# Mutations at the interface of a helical minibinder with CsbD

The binder covered a long, mostly helical surface on the general stress protein CsbD, where aliphatic and aromatic side chains lay among charged and polar ones. The target sequence may represent one domain of the protein. The binder, 82 residues long, laid two helices against this surface.

Target sequence: MSAGSARLTFTQKALRERWDDVKQQWSDQVSRDFEKNHLLPLDHQTSAAIRAMDKIAEVLHKIRQDCS

Starting binder sequence: DRRRRRRRRRRRLRKLLRNFLPKLRRVEPWLKSVIRVVEKQIRDPDESEEYKKKERELLDVAKFFLNIVEKIIKQIIKILKL

Nothing was measured in the laboratory: all structures were computed, and each effect was judged from the predicted interface. Every variant was made from the running best, initially the starting design, and compared with it.

## Helix 2 along the target's N-terminal region

L58H replaced binder Leu58, which lay against target Leu15, Arg18, Trp19 and Val22. The target was predicted to be held far more weakly, and the mutation was dropped. No reliable binding arrangement emerged. A polar imidazole probably suited this largely nonpolar pocket poorly.

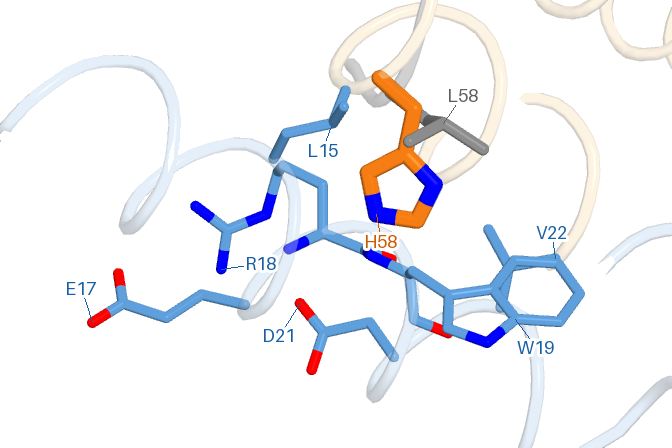
L58H is overlaid on the earlier design's pose near target Leu15, Arg18, Trp19 and Val22, with the old side chain gray, the new one orange and target residues blue. In every panel, a dashed line is a polar contact in that particular model; the discussion ignores those that don't recur across predictions.

E57T changed the neighboring binder Glu57, which only grazed target Arg18. The variant matched the running best in the prediction and was not kept. Thr57 rested against Arg18, but neither this contact nor the loss of a negative charge appeared to matter much.

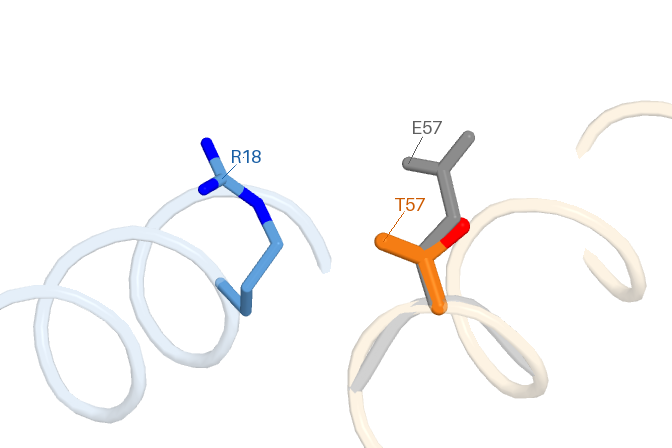
E57T is shown beside target Arg18.

I68Y replaced binder Ile68, which contacted target Arg7. The variant was predicted to bind better and became the running best. Tyr68 reached both Arg7 and Leu8, and the added nonpolar contact may have accounted for the gain. Elsewhere, binder Lys23 gained a backbone hydrogen bond to target Gln45, while binder Ile72 lost contact with target Met53.

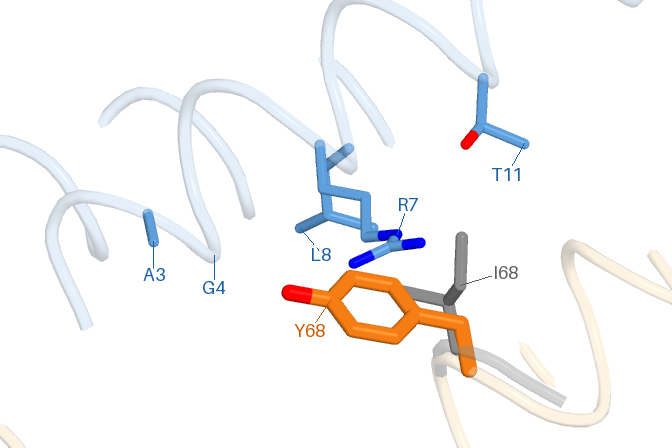
I68Y is shown with target Gly4, Arg7, Leu8 and Thr11.

## Positions 13, 20 and 58 and accompanying sites

L13K/K23L altered binder Leu13, which sat against target Leu60 and Ile63, and binder Lys23, with its backbone hydrogen bond to target Gln45. Predicted affinity declined sharply from the running best, and the pair was discarded. The complex could not be modelled with confidence. A charge among aliphatic side chains at position 13 was a plausible cause, although the two effects were not separated.

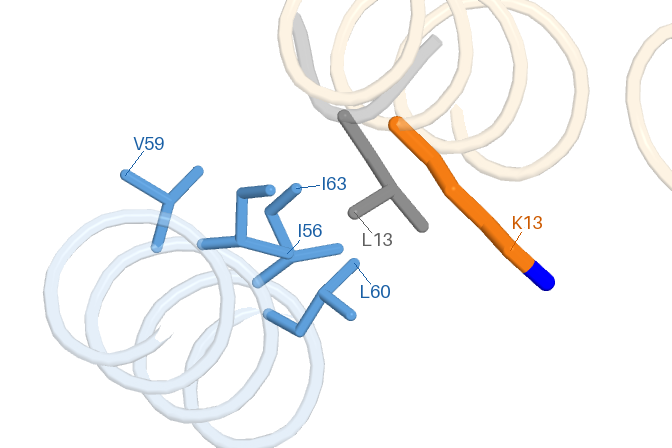
L13K is shown with target Ile56, Val59, Leu60 and Ile63.

L58H was tested on the design carrying Tyr68, where binder Leu58 still contacted target Leu15, Arg18, Trp19 and Val22. It performed far worse than the running best in the prediction and was not retained. Its placement was again uncertain, suggesting that Tyr68 could not offset a polar residue in this pocket.

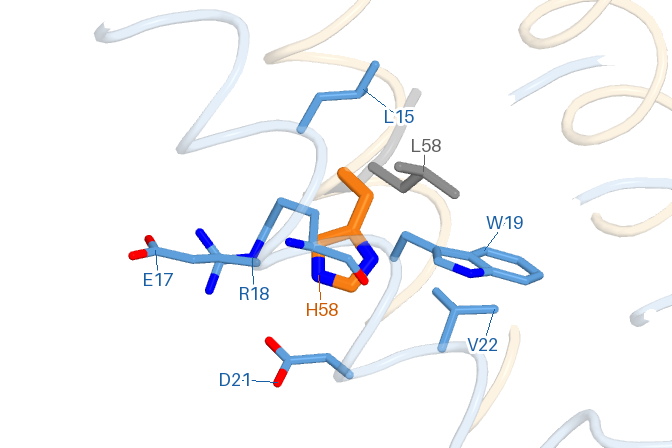
L58H is overlaid on the earlier pose near target Leu15, Arg18, Trp19 and Val22.

F20W enlarged binder Phe20, which rested on target Ala49, Ala52, Met53 and Ile56. The complex was predicted to be much less stable, and Phe20 stayed. No dependable pose was obtained. Tryptophan preserved the aromatic character, so its bulk was the likelier problem, since side chains facing alanines often sit close to the opposing backbone.

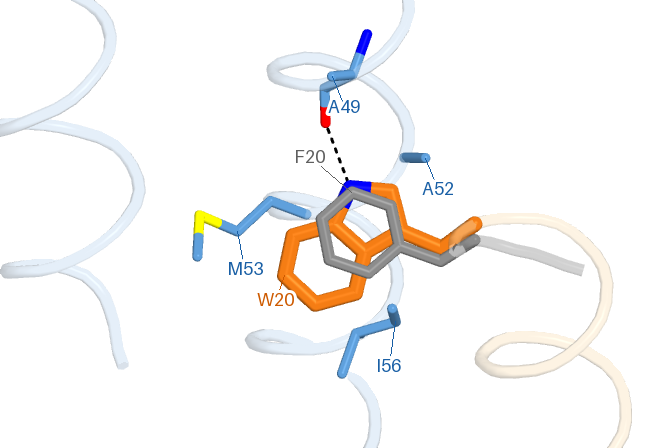
F20W is shown with target Ala49, Ala52, Met53 and Ile56.

L13R/Y68F changed binder Leu13, in contact with target Leu60 and Ile63, and binder Tyr68, in contact with target Arg7 and Leu8. The target was expected to be held far more weakly, and neither mutation was kept. The binder had no well-defined position. Y68F removed only a hydroxyl, whereas L13R put a charge on a nonpolar patch, making arginine the stronger suspect without isolating it.

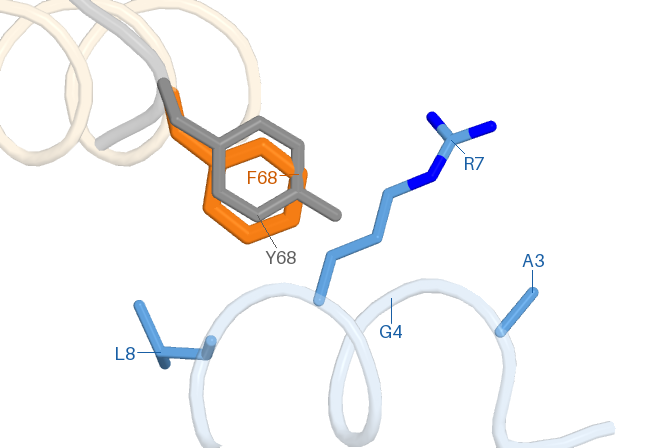
Y68F is shown with target Ala3, Gly4, Arg7 and Leu8.

L58R replaced binder Leu58 in the pocket formed by target Leu15, Arg18, Trp19 and Val22. The variant fell far short of the running best in the prediction and was dropped. No convincing complex formed in the model. Like histidine, arginine probably brought too much polarity, and repulsion from Arg18 may have added to the cost.

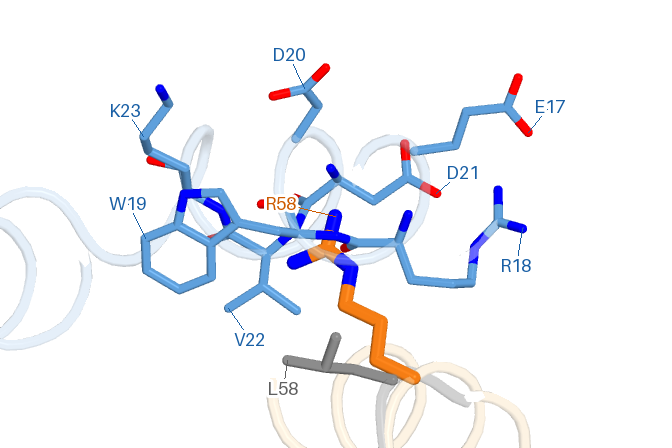
L58R is overlaid on the earlier pose near target Arg18, Trp19, Asp21 and Val22.

L13I exchanged binder Leu13, lying on target Leu60 and Ile63, for its isomer. The variant was predicted to bind worse and was set aside. Ile13 touched the same residues, but binder Arg5 and Arg9 lost their salt bridges to target Asp66, and Arg9 also left target Lys62. Branching next to the backbone may have changed how this end of the helix was seated.

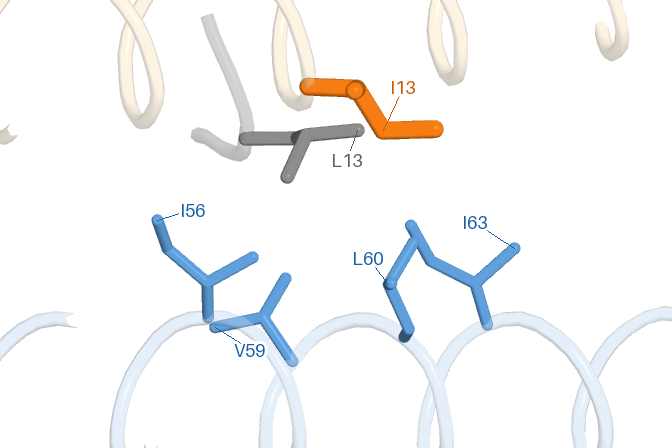
L13I is shown with target Ile56, Val59, Leu60 and Ile63.

L13V shortened the same binder leucine facing target Leu60 and Ile63. Predicted affinity declined from the running best, so Leu13 remained. Val13 only brushed target Val59, Leu60 and Ile63, and the binder lost the Arg5 bridge to Asp66 and the Arg9 contact with Lys62. Together with L13I, this suggested that the site favored leucine's reach and shape as well as its hydrophobicity.

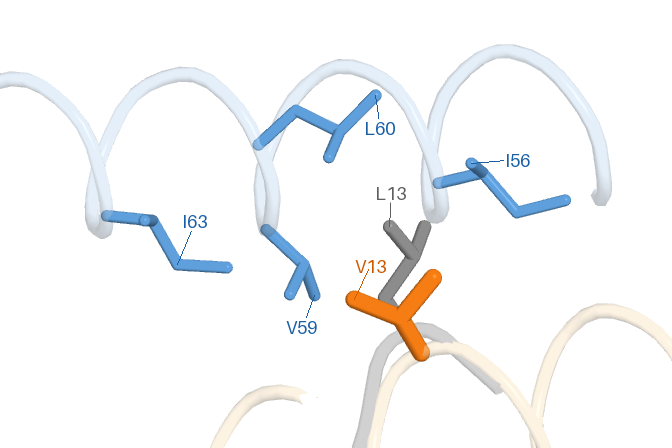
L13V is shown with target Ile56, Val59, Leu60 and Ile63.

## Nonpolar contacts along helix 2 and at position 37

V37I/F65M changed binder Val37, which touched target Phe34, and binder Phe65, which touched target Leu8, Thr11, Leu15 and Thr46. The variant performed better in the prediction and became the running best. Ile37 added contact with target His38, while Met65 kept its predecessor's partners except Leu15. Either the larger isoleucine or the more flexible methionine could have improved the fit.

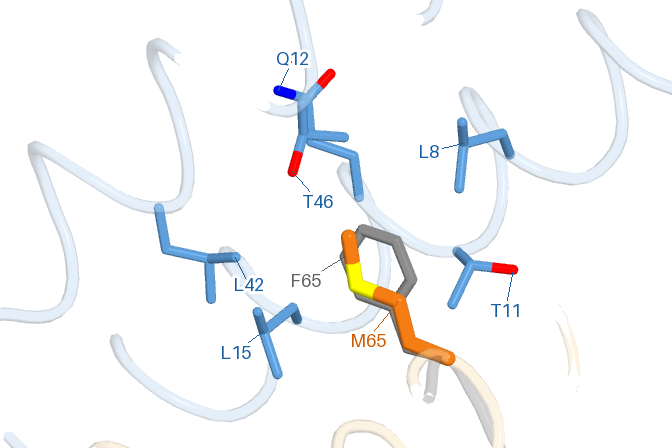
F65M is shown with target Leu8, Thr11, Leu15 and Thr46.

L58H was introduced into this design, where binder Leu58 retained its contacts with target Leu15, Arg18, Trp19 and Val22. The complex was computed to be much less stable, and the mutation was discarded. A credible pose was again lacking, consistent with a continuing need for nonpolar packing here.

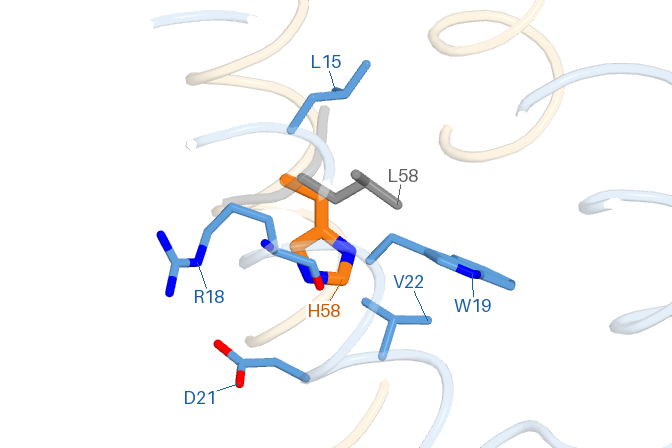
L58H is overlaid on the earlier pose near target Leu15, Arg18, Trp19 and Val22.

I76Y replaced binder Ile76, which had no consistent contact with the target. The target was predicted to be held more tightly, and the mutation was carried forward. Tyr76 reached target Met53 and Ile56, and binder Ile72 regained Met53, although binder Leu16 lost contact with Ile56. The longer aromatic side chain apparently covered nonpolar surface beyond isoleucine's reach.

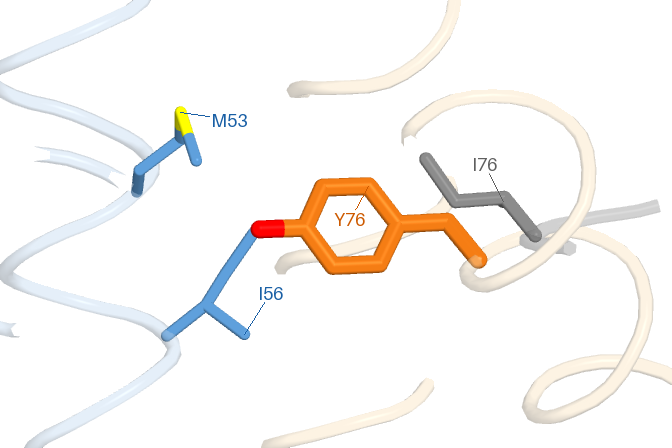
I76Y is shown with target Met53 and Ile56.

Y68L replaced binder Tyr68, which by then lay against target Gly4, Arg7 and Leu8 and hydrogen-bonded to the Gly4 backbone. The variant outperformed the running best in the prediction and took its place. Leu68 kept Arg7 and Leu8 but gave up Gly4. Binder Leu16 and Ile72 gained contacts with target Lys55 and Leu8, respectively, while binder Tyr51 lost a hydrogen bond to the backbone of target Val22. Tyrosine and leucine both reached Leu8, unlike the original isoleucine, and the smaller leucine may have let the helix settle better.

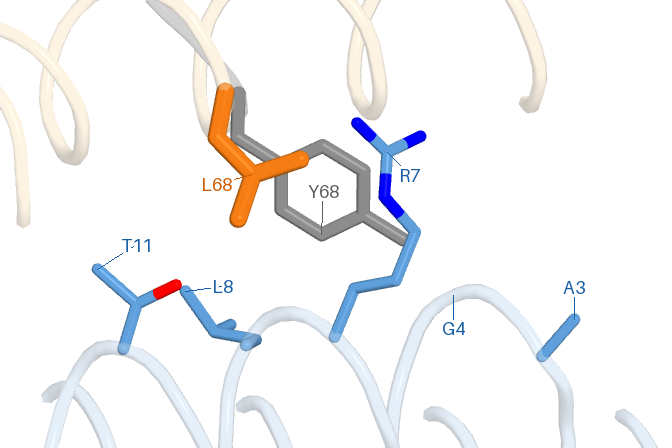
Y68L is shown with target Gly4, Arg7, Leu8 and Thr11.

L58H was examined with Tyr76 and Leu68 in place, again removing the binder leucine that met target Leu15, Arg18, Trp19 and Val22. The variant was predicted to bind far worse and was not kept. Its pose remained unresolved, suggesting that gains farther along the helix did not substitute for this pocket.

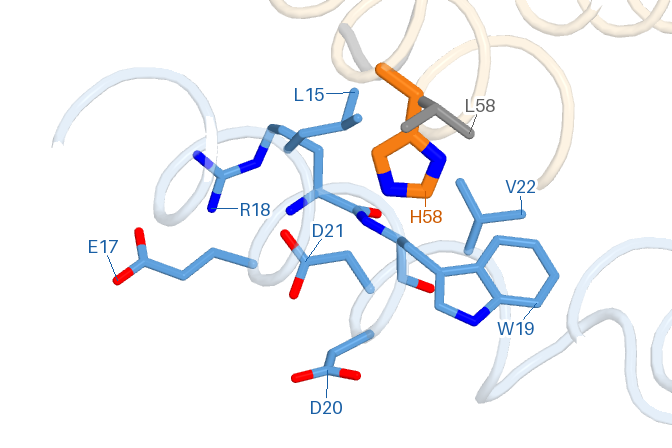
L58H is overlaid on the earlier pose near target Leu15, Arg18, Trp19 and Val22.

## The polar margins and the middle of helix 1

R2K/K54L altered binder Arg2, hydrogen-bonded to the backbone of target Ser68, and binder Lys54, which lay against target Asp21. Predicted affinity showed no real departure from the running best, which was retained. Lys2 only skimmed target Asp66 and Ser68, Leu54 contacted target Asp21 and Gln25, and binder Tyr51 lost target Val22 and Trp26. These peripheral changes may have been minor, or may have cancelled out.

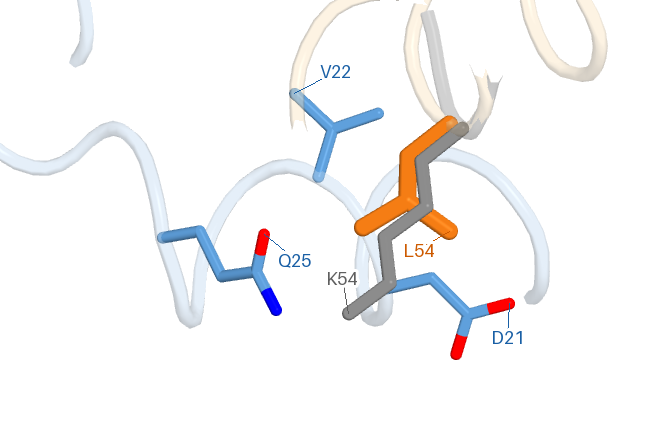
K54L is shown with target Asp21, Val22 and Gln25.

F20L/Y51N changed binder Phe20, on target Ala49, Ala52, Met53 and Ile56, and binder Tyr51, on target Val22, Gln25 and Trp26. The variant performed better in the prediction and became the running best. Leu20 preserved the phenylalanine's contacts, Asn51 kept only Gln25, and binder Leu24 newly reached Ala49. A closer fit with less bulk at position 20 would agree with the F20W result, but neither mutation could be credited alone.

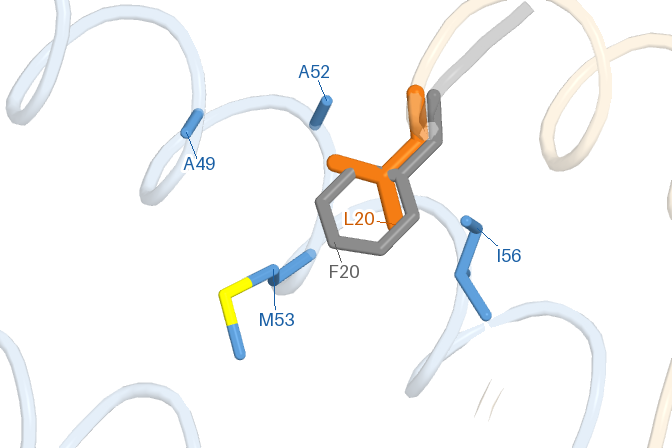
F20L is shown with target Ala49, Ala52, Met53 and Ile56.

R9N/K23I replaced binder Arg9, which contacted target Lys62 and Ile63 and formed a salt bridge with Asp66, and binder Lys23, with its backbone hydrogen bond to target Gln45. The complex was predicted to be less stable, and the pair was dropped. Asn9 kept Ile63 but made only a hydrogen bond to Asp66. Ile23 retained the Gln45 bond and met target Ala48 and Ala49, while binder Leu20 and Leu24 lost Ala49 and binder Val61 gained target Arg18. The missing salt bridge, crowding near Ala49, or both could have been responsible.

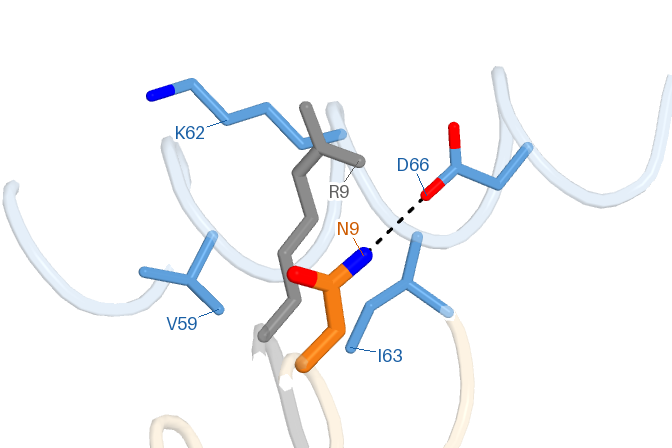
R9N is shown with target Val59, Lys62, Ile63 and Asp66.

E49G removed the side chain of binder Glu49, which made no persistent target contact. The target was expected to be held about equally tightly, and the running best was unchanged. Gly49 also stayed clear of the target, which probably explained the lack of effect.

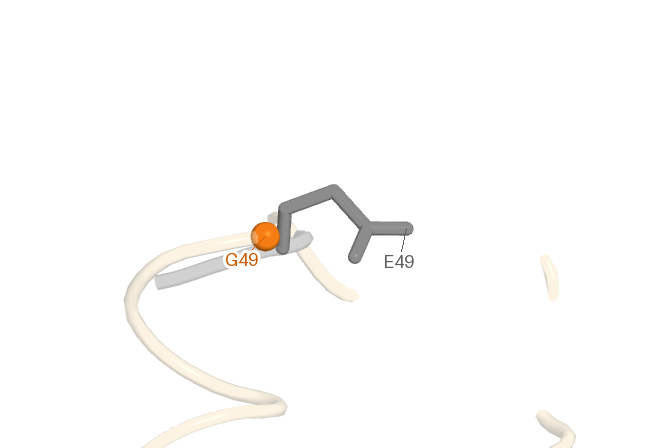
E49G is shown with no target residue near enough to be drawn.

## The resulting interface

The best design carried F20L/V37I/Y51N/F65M/I68L/I76Y. It was predicted to bind far better than the starting design, and its interface was modelled with confidence.

Final binder sequence: DRRRRRRRRRRRLRKLLRNLLPKLRRVEPWLKSVIRIVEKQIRDPDESEENKKKERELLDVAKFMLNLVEKIIKQYIKILKL

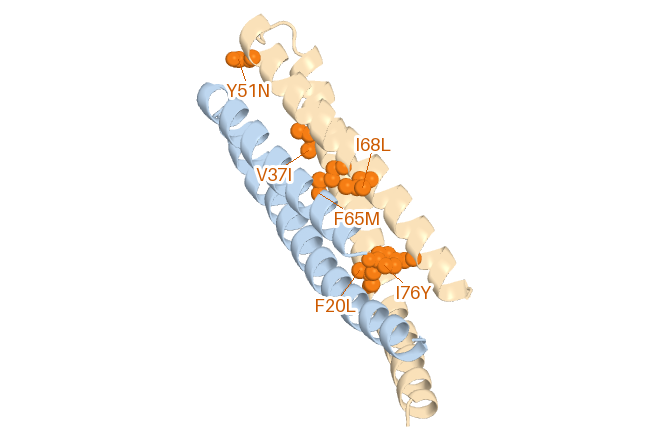
The whole final complex is shown with the target pale blue, the binder pale orange and the side chains that differ from the start as orange spheres.

The predictions favored well-fitted nonpolar side chains along both binder helices. Leucine was preferred at position 58, against target Leu15, Arg18, Trp19 and Val22, and at position 13, against target Leu60 and Ile63. Position 68 favored a residue that reached target Leu8, with leucine faring best, and position 76 favored tyrosine extending to target Met53. Leu20 on the surface around target Ala49 and Ala52, Ile37 on target Phe34 and His38, and Met65 on target Leu8, Thr11 and Thr46 also belonged to the favored design, although each arrived with a second mutation. At the edge, binder Arg5 and Arg9 paired with target Asp66, and loss of one or both bridges accompanied weaker predicted binding.

The predictions argued against histidine or arginine at binder position 58, tryptophan at 20, and isoleucine or valine at 13. Positive charge at 13 also appeared unfavorable, though it was tested only in pairs. The changes tried at positions 49 and 57, and jointly at 2 and 54, made little predicted difference.